The surface covered on this target, a DUF6455 domain-containing protein from Donghicola, is mostly helical. It takes in the N-terminal tail, the helix after it, and a later helical stretch interrupted by a short cysteine-bearing loop. The binder is an antibody Fv. All structures and outcomes here are computed, and none comes from an assay.

Target sequence: MSVSERYDHHAKLVANMADTLGVDLLERMQRGELDGEDLRQMVHKCTGCTSPCDCANWLDANAQGSEVAPSYCRNADTFEQMKG

Starting Fv: VH: EVKLHQSGAELVNPGASVKISCKAPGYKFTDDISEWVKQRPGHGLEWIGEIFTDDGFTNYNEKFKDKATFTADTSSNTAYMQLSSLTSDDSAVYYCAKDDFLYWGQGTTVTVSS VL: DIELTQSPSSMYASLGERVTITCKASQDISSFLNWFQQKPGKSPKTLIYHATKLGDGVPSRFSGSGSGQDYSLIISSLEFEDMGIYYCLQLRVVPFTFGGGTKLELK

Structure prediction before any mutation:
């Protein structure tokens, strides 16, 4: 049984970051504003992150929400576009 | 017992380029990420980078970003790594791996004549 | 970059002996650690993935433990075919990095 634990981890980080930033990924997909390829690209970008420990700490510290992603987040610009 | 098949050994001149292939069998892997690793005696193992064969997305180890270029051919289930501007430091055994390093190729020895 | 320090760098062991090899990461890698074996002139063979999960076709005498920064590979009863070099690999943080290896020889 072979499942990419690393890929799943980054998919969860993307989802948790969206939630923290107030971006509803599911709603955007239902409205046709985000497709599966877009989401796959976001996860791919996250897999190249050099700061996952900082990311996990940041998500914990900002559990109540945040207006902007941390500067090292490779999806920061993407999330900003979704908010604006 | 499925193994990745890599292209054969290369003996090349300094300054040349070489392209190594890594062919996965027709089996469905859990992901389409191909990893590349360099092994030299006295230098251990070094991760060169990876390519997502479905869309060509790459992550390079910064140390190798000016040395290695990854491409892939999804229809043949084959990943490629090109090494450019070869020097004696590039003489090594190069491995590909898939499924979070669960499966490894047999290795490709590159020897750069000095 | 995450540094992985393996201990010991080499060892001798007898057939049937319990062998433990350790890998310490310079920071938390959250069980994103593989163990693989390499015999002279051969390609690597993954034994353990995600710190504790047994690789495909790997004998049950191999096991992995640990979390955070500290991980171990255990061979419950050494067999002749277990001679070789053992490496740990972290895949939480790019660039992925390898331990320096542990050479296991028959006493």
């Amino acid at each position: 049984m072979s499942v990419s634990e690393r890929y799943d981890h980054h998919a969860k980080l993307v989802a948790n970051m969206a939630d923290t930033l107030g971006v509803d990924l599911l709603e955007r997909m239902q409205r046709g504003e985000l497709d599966g390829e877009d989401l796959r690209q976001m996860v791919h970008k996250c897999t190249g992150c050099t700061s996952p420990c900082d990311c996990a700490n940041w998500l914990d510290a900002n559990a109540q929400g945040s207006e902007v992603a941390p500067s090292y987040c490779r999806n920061a610009d993407t999330f900003e576009q979704m908010k604006g | 017992e499925v193994k990745l098949h890599q292209s054969g050994a290369e003996l090349v001149n300094p300054g040349a380029s070489v392209k190594i292939s890594c062919k996965a069998p027709g089996y469905k892997f859990t992901d389409d990420i191909s990893e590349w690793v360099k092994q030299r005696p006295g230098h251990g193992l070094e991760w060169i980078g990876e390519i997502f064969t479905d869309d060509g997305f790459t992550n390079y180890n910064e140390k190798f970003k000016d040395k290695a270029t990854f491409t892939a051919d999804t229809s043949s289930n084959t990943a490629y790594m090109q090494l450019s501007s070869l020097t004696s430091d590039d003489s090594a055994v190069y491995y590909c791996a898939k499924d979070d390093f669960l499966y490894w190729g047999q290795g490709t020895t590159v020897t750069v004549s000095s | 970059d995450i540094e992985l320090t393996q201990s010991p760098s080499s060892m001798y062991a007898s057939l049937g002996e319990r062998v433990t090899i350790t890998c310490k990461a310079s920071q938390d890698i959250s069980s994103f650690l593989n163990w693989f074996q390499q015999k002279p002139g051969k390609s690597p063979k993954t034994l353990i993935y995600h710190a504790t999960k047994l690789g495909d076709g790997v004998p049950s005498r191999f096991s992995g433990s640990g979390s955070g920064q500290d991980y171990s590979l255990i061979i419950s009863s050494l067999e002749f075919e277990d001679m070789g070099i053992y490496y740990c690999l972290q895949l939480r943080v790019v660039p992925f990095t390898f331990g320096g290896g542990t050479k296991l020889e028959l006493k």

H: and L: mark heavy- and light-chain residues, numbered sequentially along each chain; target residues have no prefix.

H:Phe57→Ile + L:Tyr49→Leu leaves predicted affinity about where it was. Aromatics in CDR-H2 and the light framework become aliphatic, but neither this mutant nor the starting Fv docks convincingly, so there are no contacts to compare. The start remains the incumbent.

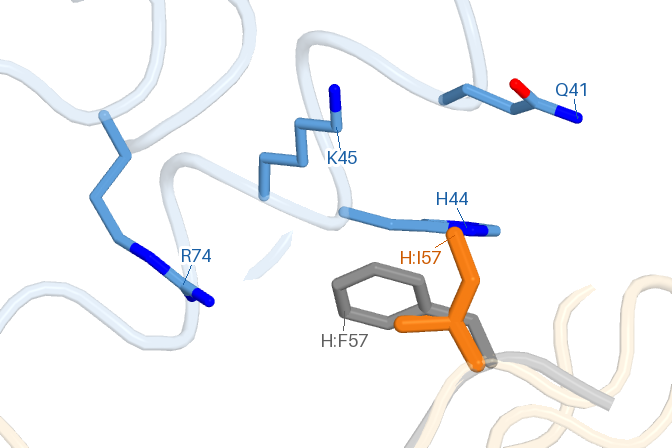
H:Phe57→Ile, with the old side chain gray, the new one orange, and target residues Gln41, His44, Lys45 and Arg74 blue. Dashes in these pictures mark polar contacts in a single prediction; the description keeps to bonds found in a majority of the models.

H:Phe52→Met + L:Val94→Phe underperforms the start in silico. CDR-H2 loses a ring and CDR-L3 gains one, but the placement is still too uncertain to explain the loss.

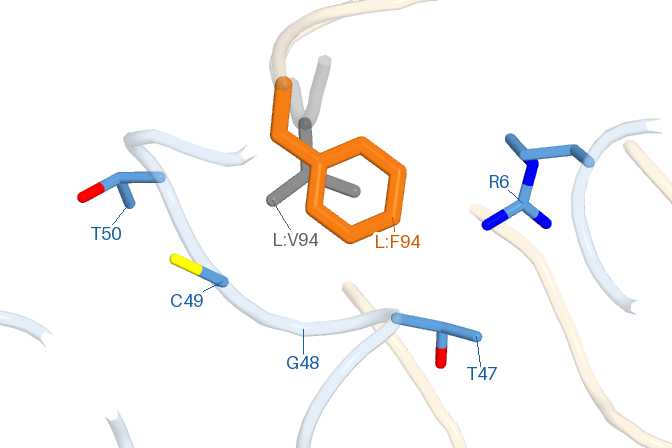
L:Val94→Phe beside target Arg6, Gly48 and Cys49.

With L:Arg92→Tyr, predicted affinity rises, and the mutant becomes the incumbent. The Fv now has a credible pose. The CDR-L3 tyrosine lies against His9, Pro52 and Cys53 and hydrogen-bonds to the Pro52 backbone. A flat ring with a polar tip probably suits this patch better than a flexible, charged arginine.

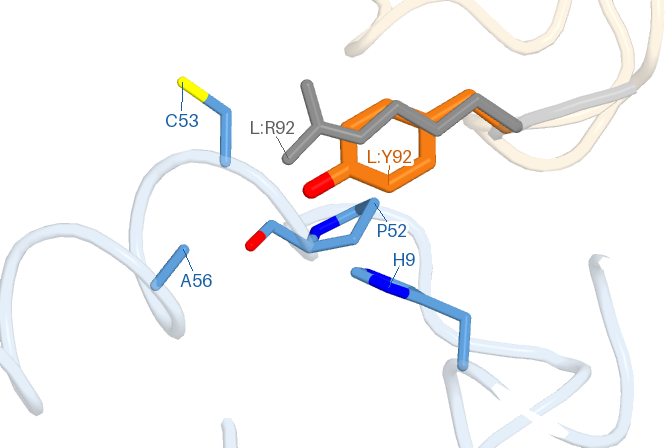
L:Arg92→Tyr with target His9, Pro52, Cys53 and Ala56.

H:Phe52→Trp makes no real difference to predicted affinity and is not kept. Either ring rests on Tyr7, His44 and Thr47, so the larger one finds no new partner. Elsewhere, H:Asp100 trades a hydrogen bond to the Glu5 backbone for packing and a salt bridge with Arg6, and H:Asp55 loses its hydrogen bond to Gln41.

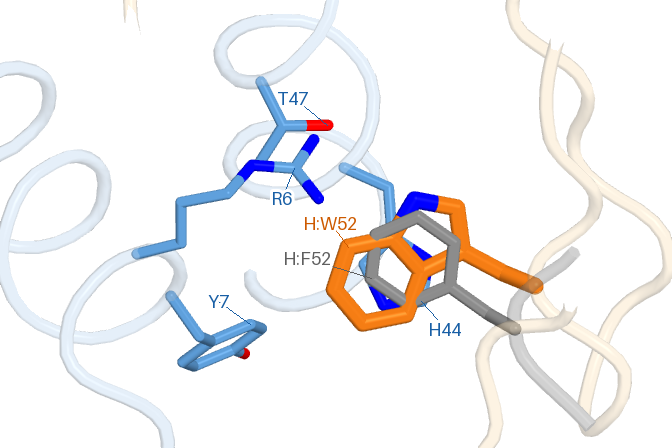
H:Phe52→Trp among target Tyr7, His44 and Thr47.

L:Val93→Ala outperforms the incumbent in silico and replaces it. Valine touches Thr50 and Pro52, alanine only Pro52. Next door, L:Tyr92 gives up its packing on His9 and gains a hydrogen bond to the Cys53 backbone, so the smaller side chain may let CDR-L3 settle more favorably.

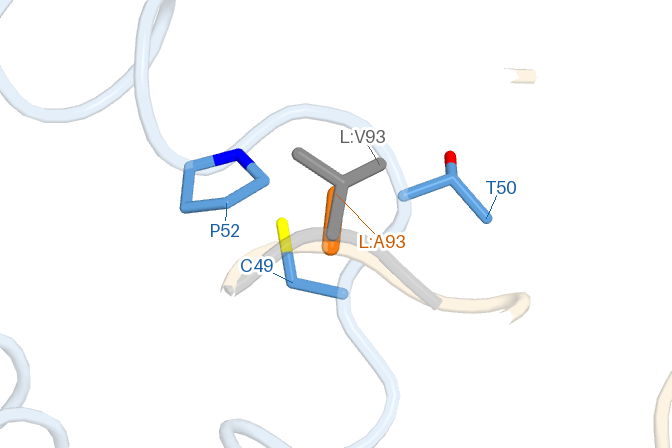
L:Val93→Ala near target Cys49, Thr50 and Pro52.

Predicted affinity holds steady with H:Asp99→Glu + H:Asp100→Asn, and the incumbent stays. Both CDR-H3 aspartates are marginal at the interface: H:Glu99 loses a faint contact with Ser2, while H:Asn100 still only grazes Arg6. L:Tyr92 regains His9 as H:Phe52 loses Tyr7, perhaps an even exchange.

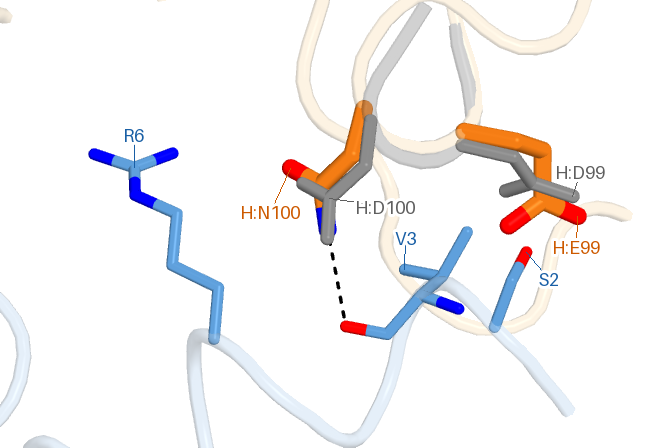
H:Asp99→Glu + H:Asp100→Asn with target Ser2, Val3 and Arg6.

On making H:Phe57→Arg, predicted affinity falls. The CDR-H2 phenylalanine leans on His44 and Lys45. Arginine lies along Gln41 and His44 and forms a salt bridge with Glu37, but it also brings its positive charge near Arg40, and H:Asp55 loses its hydrogen bond to His44. Those costs seem to outweigh the new ion pair.

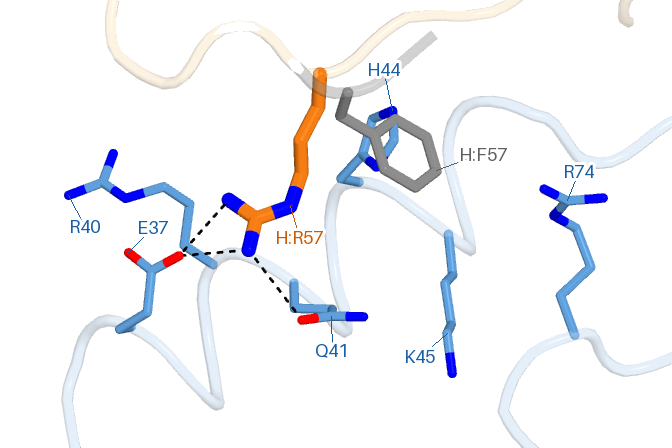
H:Phe57→Arg facing target Glu37, Arg40, Gln41, His44 and Lys45.

H:Asp55→Glu + L:Leu91→Tyr raises predicted affinity, and both mutations carry forward. One methylene longer, the CDR-H2 glutamate keeps the hydrogen bond to His44, packs against that ring and reaches Arg40 for a salt bridge, though it remains near the like-charged Glu37. In CDR-L3, tyrosine presses on Arg6, which leucine only brushed. H:Phe57 loses Lys45, and L:Tyr92 its bond to the Cys53 backbone. Either mutation, or both, could account for the gain.

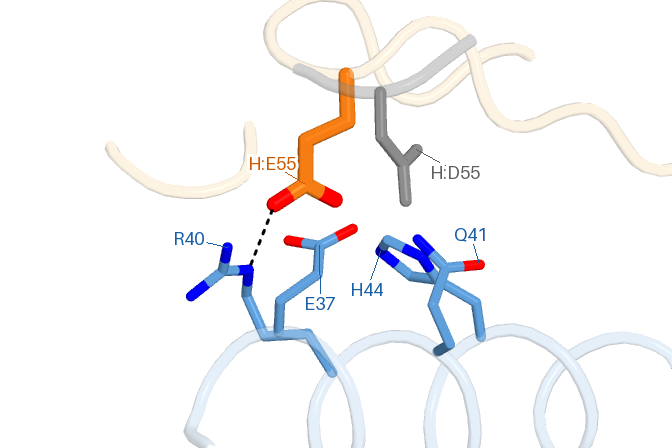
H:Asp55→Glu with target Glu37, Arg40, Gln41 and His44.

L:Tyr92→Met + L:Val94→Arg underperforms by a wide margin in silico. In the incumbent, L:Tyr92 covers His9, Pro52 and Cys53, while L:Val94 sits on Gly48 and shares a backbone hydrogen bond with Cys49. The mutant has no reliable pose, which suggests that this part of CDR-L3 anchors the Fv, though the two effects cannot be separated.

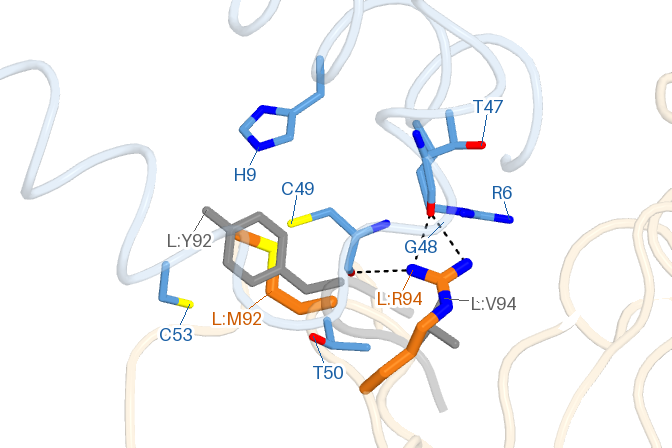
L:Tyr92→Met + L:Val94→Arg near target His9, Gly48, Cys49 and Cys53.

For H:Glu55→Thr + L:Tyr92→Phe, predicted affinity falls steeply. Threonine still touches His44 but loses the hydrogen bond to it and the salt bridge with Arg40, which H:Asp54 picks up. Phenylalanine stays on Pro52 and Cys53 but leaves His9, and it has no hydroxyl for the Pro52 backbone. Lost polar contacts at either site could be responsible.

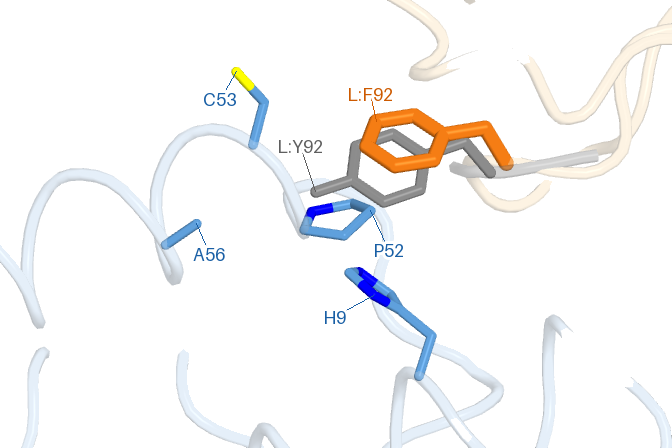
L:Tyr92→Phe beside target His9, Pro52 and Cys53.

L:Tyr92→Trp, on its own, brings a large fall in predicted affinity. The indole covers His9, Pro52 and Cys53 as tyrosine does, but makes no hydrogen bond to the Pro52 backbone. Aromatic packing alone appears insufficient, and the extra bulk may also fit poorly.

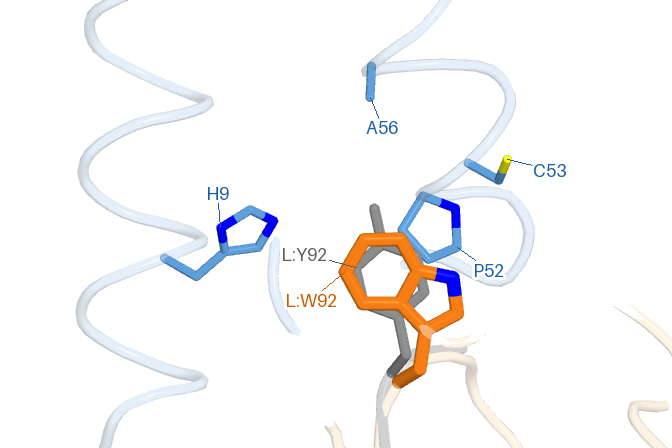
L:Tyr92→Trp with target His9, Pro52 and Cys53.

The L:Tyr92→His mutant underperforms the incumbent in silico. Its smaller ring touches only Pro52 and misses the backbone hydrogen bond, while H:Asp100 gains packing and a hydrogen bond with Ser4. This again points to tyrosine's combination of ring and hydroxyl, though the contacts leave it unclear why histidine costs less than tryptophan.

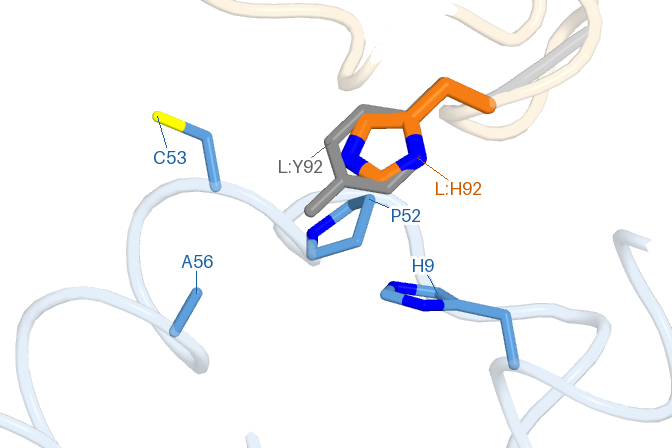
L:Tyr92→His near target His9, Pro52 and Cys53.

Predicted affinity falls with L:Asp28→Tyr + L:Phe96→Glu. The CDR-L1 position hardly reaches Cys53 with either side chain. In CDR-L3, glutamate replaces the ring's packing on Arg6 with a salt bridge, but H:Glu35 loses its own bridge to that arginine. Giving up packing merely to swap ion pairs is a plausible cause, although neither mutation is tested alone.

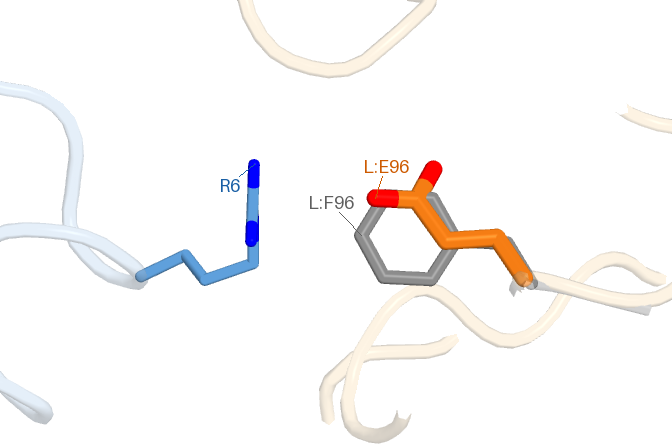
L:Phe96→Glu beside target Arg6.

H:Phe29→Trp runs level with the incumbent in silico and is set aside. The CDR-H1 phenylalanine only skims Ser2, and tryptophan finds no lasting contact, so little seems at stake. H:Asp100 gains a hydrogen bond to Ser4 without evident benefit.

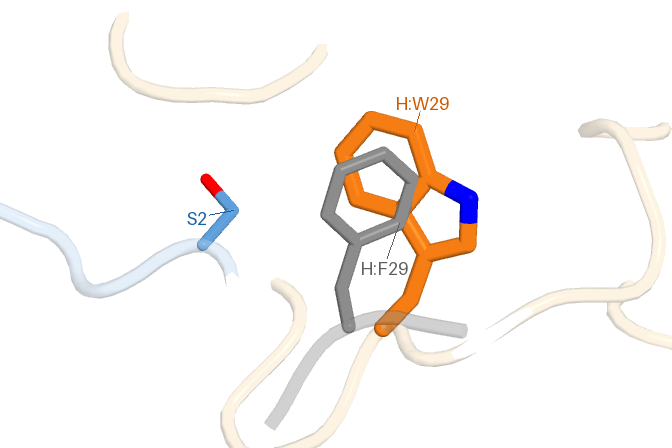
H:Phe29→Trp with target Ser2.

H:Asp31→Val + H:Asp100→Glu outperforms the incumbent in silico and takes its place. In CDR-H1, valine rests on Ser4 and Tyr7, where aspartate had no stable partner. In CDR-H3, a glancing aspartate becomes a glutamate that packs against Ser4 and hydrogen-bonds to it and to the backbone of Glu5 and Arg6. These residues begin a helix, where free backbone amides generally welcome a carboxylate. H:Asn59 gains a hydrogen bond to Arg74 and H:Asp99 one to Ser2, while Arg6 loses its bridge with H:Glu35 and its packing with L:Tyr91. The credit belongs to the pair.

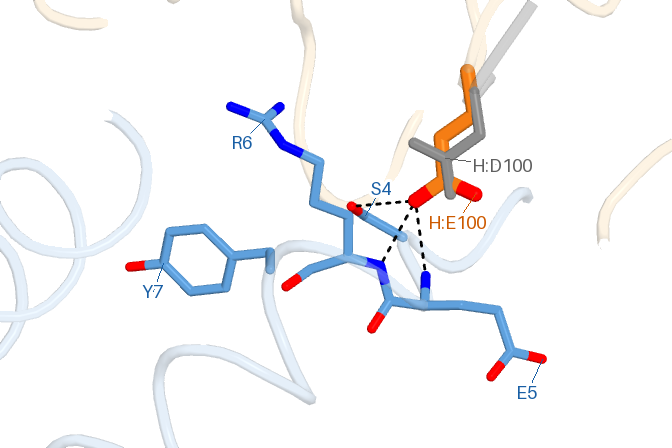
H:Asp100→Glu with target Ser4, Glu5, Arg6 and Tyr7.

That mutant is the best overall, with predicted affinity far above the start. It carries H:Asp31→Val + H:Asp55→Glu + H:Asp100→Glu + L:Leu91→Tyr + L:Arg92→Tyr + L:Val93→Ala, and its interface is modelled with confidence.

Final Fv: VH: EVKLHQSGAELVNPGASVKISCKAPGYKFTVDISEWVKQRPGHGLEWIGEIFTDEGFTNYNEKFKDKATFTADTSSNTAYMQLSSLTSDDSAVYYCAKDEFLYWGQGTTVTVSS VL: DIELTQSPSSMYASLGERVTITCKASQDISSFLNWFQQKPGKSPKTLIYHATKLGDGVPSRFSGSGSGQDYSLIISSLEFEDMGIYYCLQYYAVPFTFGGGTKLELK

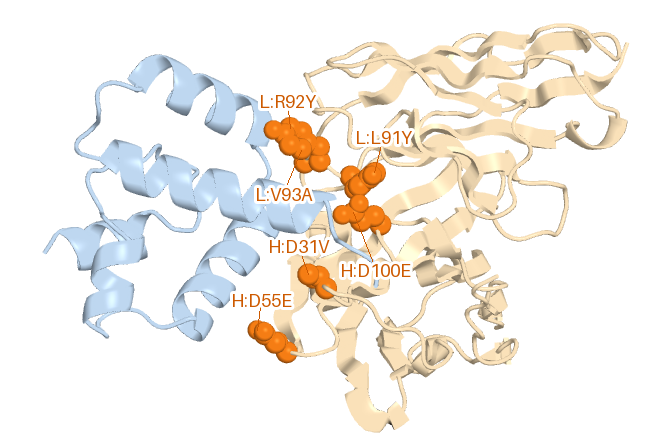
The final complex, with the target pale blue, the binder pale orange, and side chains that differ from the start as orange spheres.

The predictions most clearly favor a CDR-L3 fitted to the Pro52 patch. That means L:Tyr92, with a ring for His9, Pro52 and Cys53 and a hydroxyl for the Pro52 backbone, then a small L:Ala93, and L:Val94 against Gly48 with its backbone bonded to Cys49. Around His44, they favor aromatics at H:52 and H:57, alongside H:Glu55 reaching Arg40.

At the target's N-terminus, the favored design pairs a small hydrophobe at H:31 with a long acid at H:100, while H:Thr30 bonds to the Ser2 backbone. Arg6 receives both charge and packing, from H:Glu50 and the rings of L:Phe32 and L:Phe96, and Glu5 pairs with L:Lys53. The predictions argue against replacing L:Tyr92, even with another aromatic, and against trading a packed ring for a charge at H:57 or, less certainly, L:96, even when a salt bridge results.